# Mutating a minibinder against a transcriptional regulator

A methionine sat in the middle of the binding site on the target, a transcriptional regulator, sharing its helix with a proline, an arginine and a lysine. A 68-residue minibinder was mutated against this surface. Every structure and binding outcome described here came from computational prediction, and none was measured.

Target sequence: MTELLDERDAWLTTNCSIARAFDVIRHRSTLLLLREASFGTRRFDDFARRVGISEPAAAMRLKGLVAEGLLERRPYQEPGQRTRDEYVLTRKGRELLPVLSALRQWGDTWAADPTGPSIVTEHRDCGAPVRLRLRCEAGHDVQSDEVELRAGPGLVRAPGDGASAEQAALGDASA

Starting binder: QKEEKSSEEEERERKYEELKEEYEDMEQFVEDLKNGNAPDAPLFDKEDLEEFEKLLPQFKKEVEEFKQ

Co-folded model of the target and the binder:
């Protein structure tokens, strides 16, 4: 009996979490804006300047991040100054920060200048370097070759005819 | 002519190419929103699209001025 997970050519690919996450963050400037938000950057002018993109580009990207629910726009006013908008990470946005850390970790190894990485991350209490690792929900450290894949409820067979592909894609939302 | 480009000129050319690619991505994104072809189109209302359509020409102008 052949499991669908083993039939790599038979999958309907529209319900792919990696691809869907990539659609949200696929632009380099989007990731850099999120990085700046994680450093505490909040104001439009600082975002554009620190990421190094044009103000129209920053405006469009920040609007998109708000629309995706990754940032929240809110009014902010210092005494004696005009009200202006701040952009602050939401819970959904903060949940992308481990993804940024993984990208940084990989980039530090394979893409950094010969002088080494620009940012070092250390545990505040003990000073040891912080690295991402896989852990299972029982608390074990897991190596990549110890991960076993199983078909989830969202894995469905692609239709054989093009006439029903859209219906099959909609059907994966019922799983 | 191999000595005419300083590291500053090489950096500016690289920045220009990044800016141009960013503009082209945004232009395509707005076109996909208008045509209903973007997977995230439901997140943006008509007012958002109107704002993006105003921002694109400003961005295009900055890209063109950066090259000069």
């Amino acid at each position: 009996m052949t499991e669908l997970l083993d039939e790599r050519d038979a999958w309907l690919t529209t319900n792919c979490s990696i691809a869907r996450a990539f659609d949200v963050i696929r632009h380099r400037s989007t990731l850099l804006l999120l990085r700046e938000a994680s450093f505490g950057t909040r104001r439009f002018d600082d975002f554009a300047r620190r990421v190094g993109i044009s103000e129209p580009a920053a405006a469009m990207r920040l609007k998109g991040l708000v629309a995706e629910g990754l940032l929240e726009r809110r009014p902010y006013q210092e005494p004696g100054q005009r009200t202006r908008d701040e952009y602050v990470l939401t819970r959904k946005g903060r949940e992308l920060l481990p993804v940024l850390s993984a990208l940084r970790q990989w980039g530090d190894t394979w893409a950094a200048d010969p002088t080494g990485p620009s940012i070092v991350t250390e545990h505040r209490d003990c000073g040891a370097p912080v690295r991402l690792r896989l852990r299972c929900e029982a608390g074990h450290d897991v190596q990549s070759d110890e991960v076993e894949l199983r078909a989830g409820p969202g894995l469905v067979r692609a239709p054989g005819d093009g006439a029903s592909a859209e219906q099959a894609a909609l059907g994966d939302a019922s799983a | 002519q191999k000595e005419e480009k300083s590291s500053e000129e090489e950096e500016r050319e690289r920045k220009y190419e990044e800016l141009k690619e960013e503009y082209e991505d945004m232009e395509q994104f707005v076109e996909d929103l208008k045509n209903g072809n973007a997977p995230d189109a439901p997140l943006f209302d008509k007012e958002d699209l109107e704002e993006f359509e105003k921002l694109l020409p400003q961005f295009k102008k900055e890209v063109e001025e950066f090259k000069q």

That methionine, target M60, touched M26 on the binder's first helix and F52, L55 and L56 on its second. Binder E22 paired with target R61, and binder D48 and E51 with target K63. The loop between the binder's helices lay over target G64, A67 and E68.

Each variant was made from, and compared with, the best design so far, called the parent. Mutations were carried forward only when a variant improved on it.

## M26A and D40N

The M26A/D40N variant was predicted to bind on par with the parent, which stayed in place. On the first helix, alanine kept the contact with target M60 but lost target A57 and R61. In the loop, asparagine replaced a like-charge encounter with target E68 with a hydrogen bond. A loss and a gain may have cancelled.

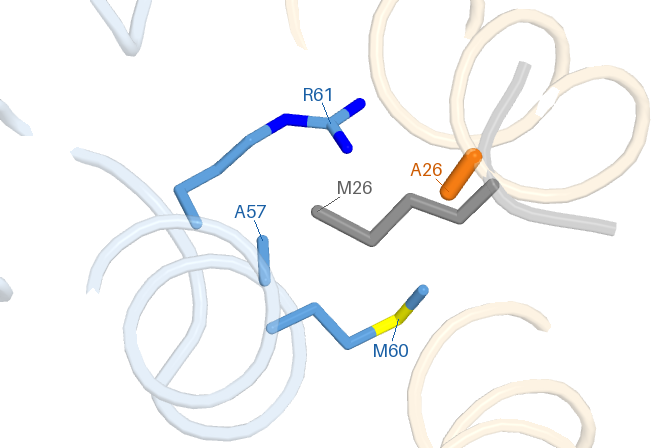
M26A beside target A57, M60 and R61, with the old side chain gray, the new one orange and target residues blue. The close-ups each come from a single predicted structure, whose polar contacts are dashed; the text follows the consensus of the predictions, so the two can differ.

## F44L and E62P

With F44L and E62P in place, the modelled binder appeared to underperform the parent. Binder F44 had covered target G64 and A67, and binder E62 had touched target P56. The variant could not be placed reliably. Leucine offers less flat surface, and proline may have disturbed the second helix.

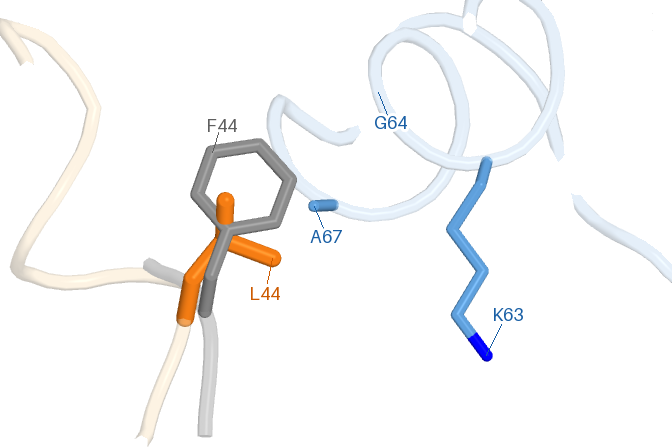
F44L laid onto the parent's pose, near target K63, G64 and A67.

## L43I and E62D

The prediction flagged L43I with E62D as a possible affinity loss. The leucine had rested against target A67 and E68, and the glutamate against target P56. Both swaps look conservative, but they change branching or reach. No dependable pose emerged to show which mattered.

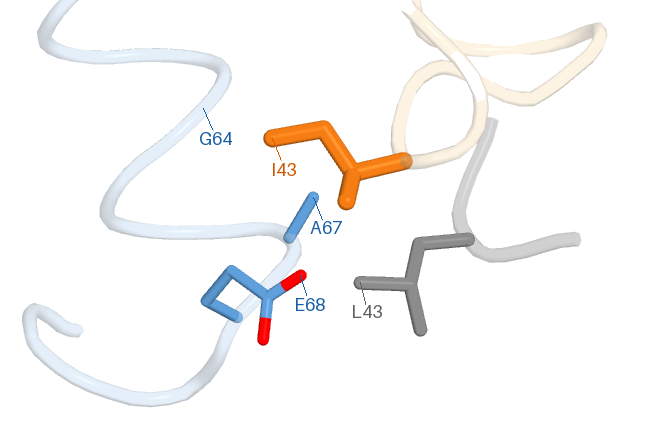
L43I near target G64, A67 and E68.

## E22I, D25N, E51R and E62M

Computationally, the binder carrying E22I, D25N, E51R and E62M bound less well than the parent. Its placement was uncertain, but it had lost the acids that paired with target R61 and K63. Removing negative charge and adding an arginine probably suited this basic surface poorly.

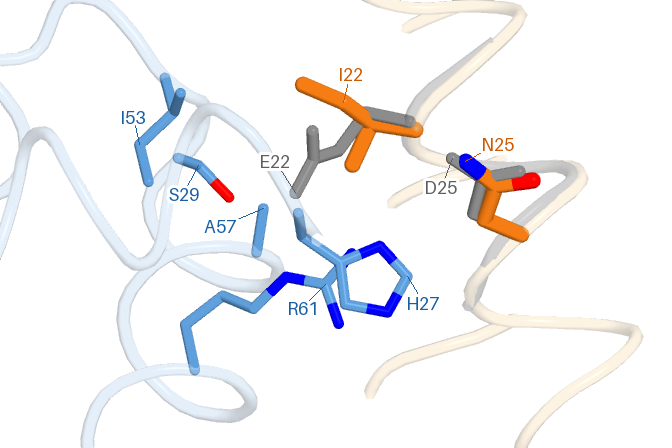
E22I and D25N laid onto the parent's pose, near target H27, S29 and R61.

## L43F and E51L

The L43F/E51L variant had weaker predicted binding than the parent, with no well-defined pose. A bulkier ring replaced the loop leucine beside target A67 and E68, while leucine at binder position 51 could not form the salt bridge to target K63. Either change could have been responsible.

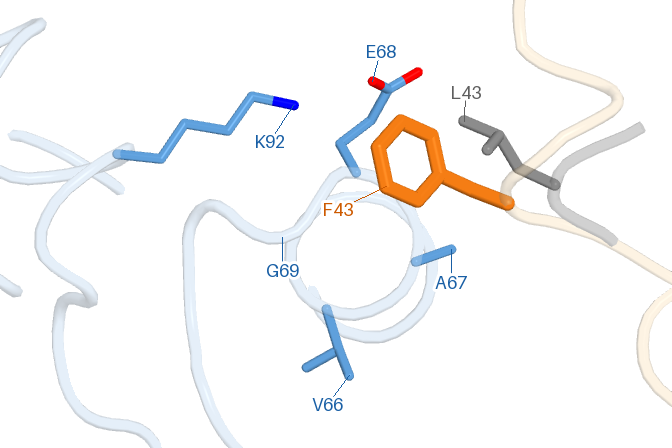
L43F laid onto the parent's pose, near target A67, E68 and K92.

## E22D

With E22D in place, the modelled binder appeared to outbind the parent, and replaced it. Aspartate, one carbon shorter, retained the hydrogen bond to target S29 and the salt bridge to target R61. It added contact with target H27 and a backbone hydrogen bond with R61.

Nearby, binder D25 gained salt bridges to target R26 and R61, and binder F29 met target R26. The shorter acid may have let the first helix settle closer to these basic residues.

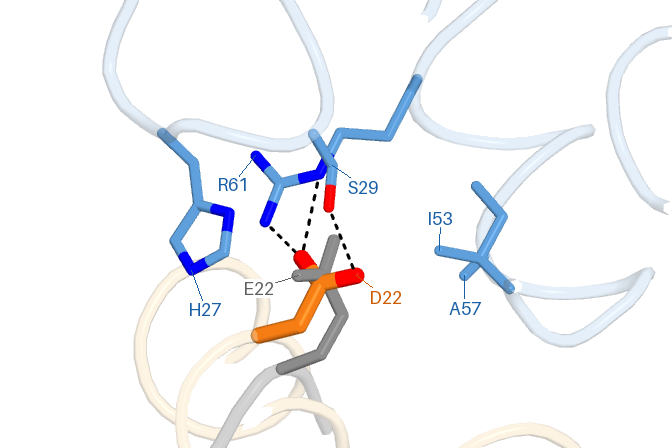
E22D among target H27, S29, A57 and R61.

## M26R, F29Y, F52Y and Q58I

Together, M26R, F29Y, F52Y and Q58I were flagged for a large predicted affinity loss. Binder M26 and F52 had both touched target M60, so a charge and a hydroxyl may have been costly in that nonpolar patch. Without a reliable pose, the cause remained open.

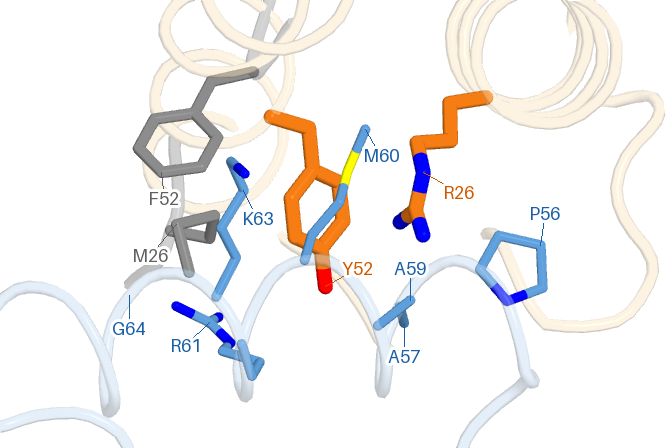
F52Y and M26R around target M60, R61 and K63.

## L43Y

Computationally, the L43Y binder compared unfavorably with the parent. Leucine had touched target E68, whereas tyrosine met target A67. The binder shifted, and its first helix lost contacts with target R26 and R61 while gaining others. The larger loop side chain seemed to fit only by displacing the binder.

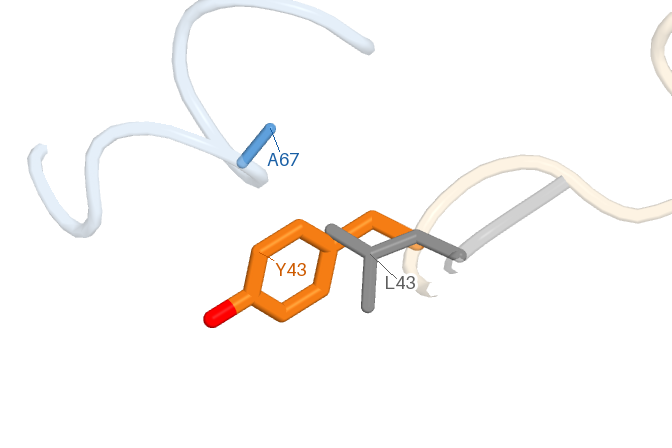
L43Y beside target A67, with the old binder laid onto the new pose.

## D25A and F52Y

Predicted binding of the D25A/F52Y variant was far weaker than the parent's, and its position was unresolved. Alanine removed the acid that had bridged target R26 and R61. Tyrosine added a hydroxyl to the ring that had lain against target M60 and K63, where it may have lacked a hydrogen-bond partner.

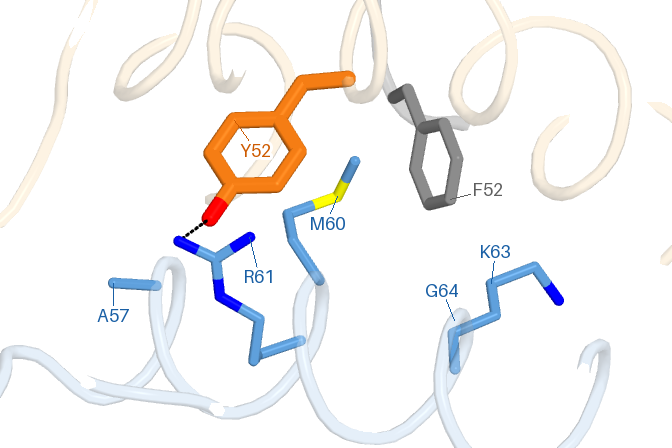
F52Y near target M60, R61 and K63.

## D40H and F44Y

With D40H and F44Y, the binder was predicted to outbind the parent, and both loop mutations were kept. Aspartate had put a negative charge near target E68, whereas histidine lay against that glutamate and hydrogen-bonded to it. Tyrosine preserved the ring's contacts with target G64 and A67. Relief of repulsion was a plausible explanation, though neither mutation was tested alone.

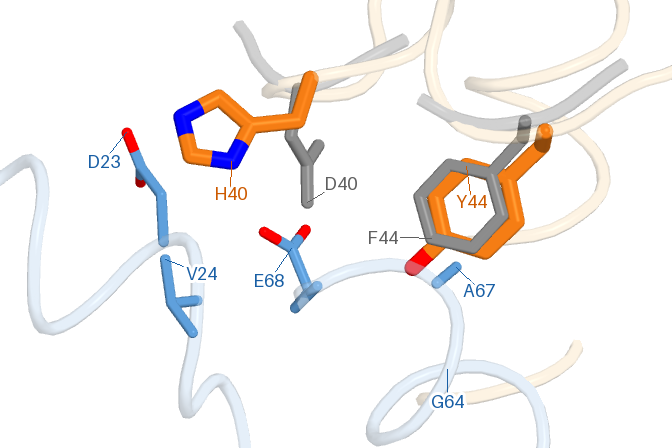
F44Y and D40H near target G64, A67 and E68.

## F52M and F59L

The prediction flagged F52M with F59L for a large affinity loss. On the second helix, methionine still reached target M60 and K63, and leucine kept target P56 and A57 but lost S54. Backbone hydrogen bonds involving binder D22 and D25 also disappeared, suggesting that replacing both rings affected how the first helix sat.

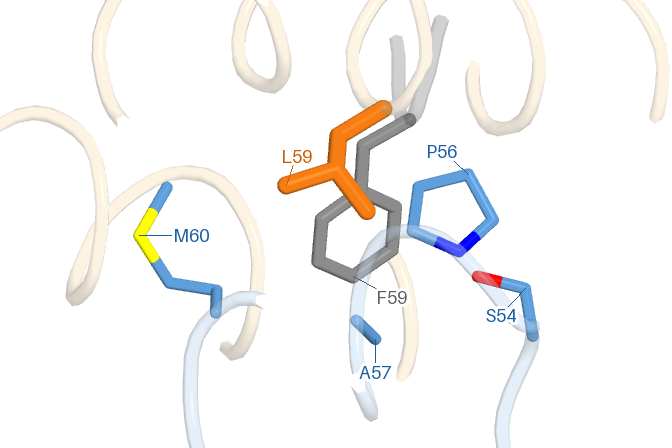
F59L near target S54, P56 and A57.

## E18Q and N37T

Computationally, the binder carrying E18Q and N37T bound better than the parent and took its place. On the first helix, glutamine traded a salt bridge with target R28 for simple contact. Binder loop position 37 had no persistent target contact before or after. The contacts did not explain this gain.

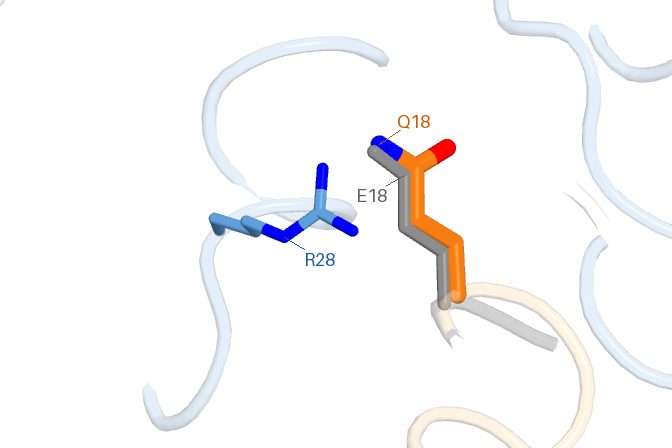
E18Q beside target R28.

## M26F and F52M

The M26F/F52M variant had far weaker predicted binding than the parent. The new phenylalanine touched target M60 but lost target R61, and the new methionine touched target K63 but lost M60. Swapping the two side chains preserved composition, so their placement seemed to matter more than overall hydrophobicity.

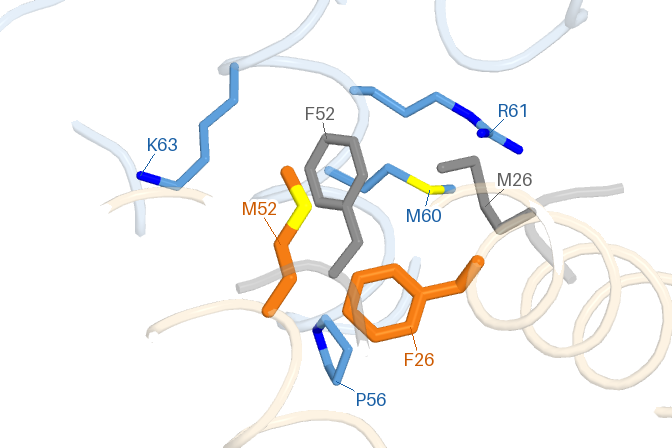
M26F and F52M around target M60, R61 and K63.

## Q18D and M26A

With Q18D and M26A, the modelled binder fell short of the parent. Aspartate restored a salt bridge to target R28, while alanine again kept target M60 and lost target R61. M26A had been tolerated alongside D40N, so any cost may have been masked there, or Q18D may have been responsible here.

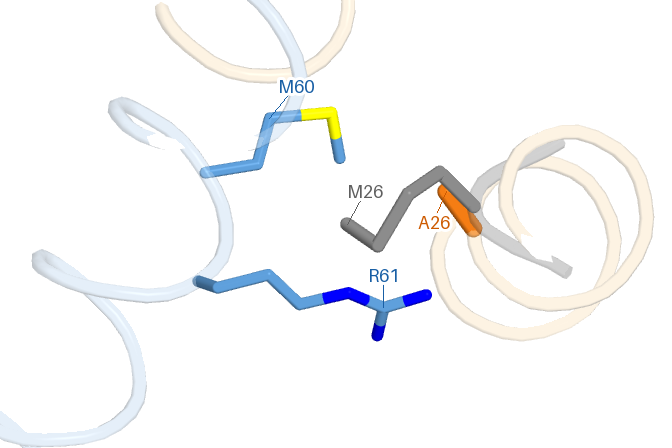
M26A beside target M60 and R61.

## E21L, P39A, F52N and F59W

E21L, P39A, F52N and F59W together raised a flag for a large predicted affinity loss, and gave no trustworthy pose. Leucine could not keep binder E21's hydrogen bond to target H27. Small, polar asparagine replaced the ring beside target M60, and tryptophan may have crowded target P56.

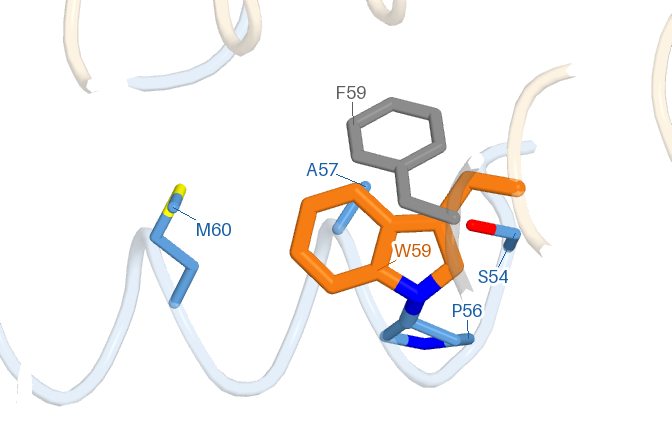
F59W near target S54, P56, A57 and M60.

## L43K and F59L

Computationally, the binder carrying L43K and F59L bound far less well than the parent. Lysine retained contact with target A67 and E68 and formed a salt bridge to the latter, but it also approached positively charged target K92. Leucine at binder position 59 lost target S54 and P56, keeping only A57. Repulsion or lost packing may have outweighed the new bridge.

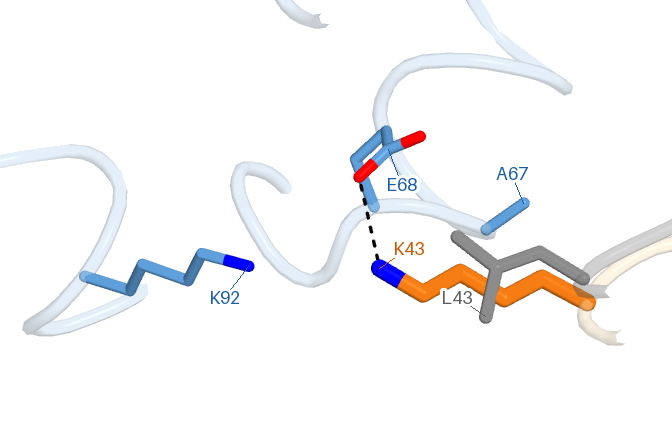
L43K near target A67, E68 and K92.

## F29M and L55I

Predicted binding of the F29M/L55I variant was far weaker than the parent's. Binder position 29 moved from target R26 to target M60, while isoleucine at position 55 lost M60 and kept target P56. The pose shifted, and binder D25 lost its bridge to target R26. Isoleucine branches nearer the backbone and may have fitted poorly, but its effect was not isolated.

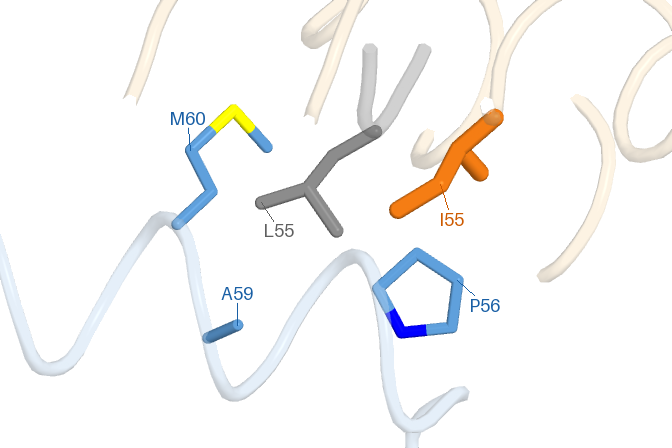
L55I near target P56, A59 and M60.

## E10L, E21D, P39K and F59L

With E10L, E21D, P39K and F59L in place, the modelled binder appeared to outbind the parent, and all four were kept. In the loop, proline had touched target D23, whereas lysine formed a salt bridge with target E68. Binder position 21 let go of target H27, position 10 remained without lasting contact, and binder L59 touched only target P56.

The pose shifted, with binder D25 now hydrogen-bonding to target H27 and binder M26 reaching target P56. The new salt bridge may have helped, but no single mutation could be credited. F59L had also appeared in two large losses, so the accompanying mutations probably mattered.

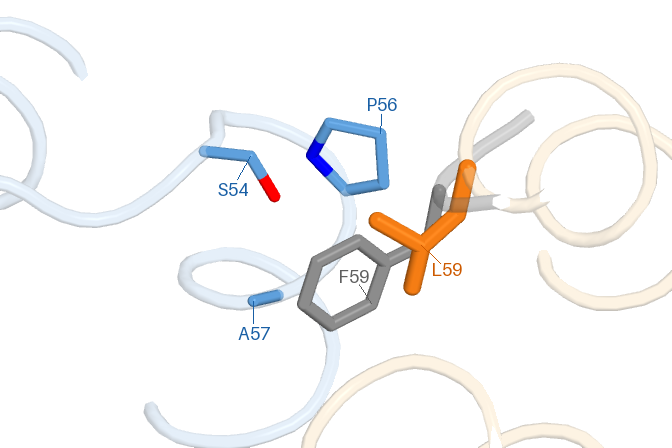
F59L beside target S54, P56 and A57.

## The resulting design

This last variant was the best overall, with far better predicted binding than the starting design. It carried E10L, E18Q, E21D, E22D, N37T, P39K, D40H, F44Y and F59L, and its interface was modelled with confidence.

Final binder: QKEEKSSEELERERKYEQLKDDYEDMEQFVEDLKNGTAKHAPLYDKEDLEEFEKLLPQLKKEVEEFKQ

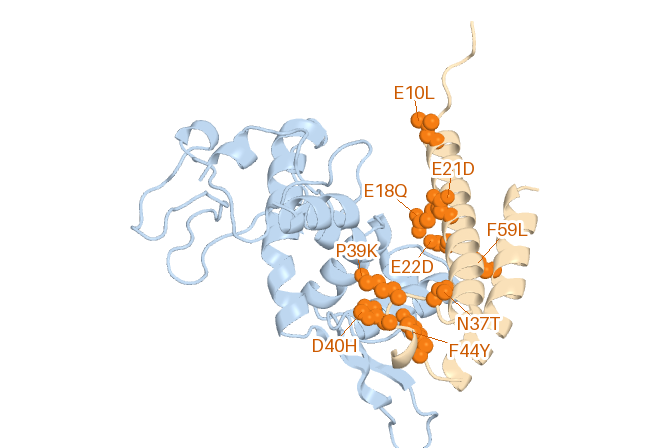
The final complex, with the target pale blue, the binder pale orange and side chains that differ from the start as orange spheres.

## What this target wants from a binder

The predictions favored a nonpolar center, with binder M26, F29 and F52 around target M60, and binder L55 and L59 against target P56. Every variant that replaced F52 fared far worse, although each carried other mutations too.

Around that center, they favored complementary charges: short acids at binder positions 22 and 25 for target R61, with binder D48 and E51 retained for target K63. E22D was the only gain traced to a single mutation. In the binder's loop, the favored combination offered K39 and H40 to target E68, and L43 and an aromatic Y44 to target A67.

The predictions argued against stripping the acids that faced target R61 and K63, adding polar groups beside target M60, or putting proline in the second helix, all on evidence from combined mutations. They also disfavored every variant that replaced binder L43, where tyrosine alone was enough to weaken predicted binding.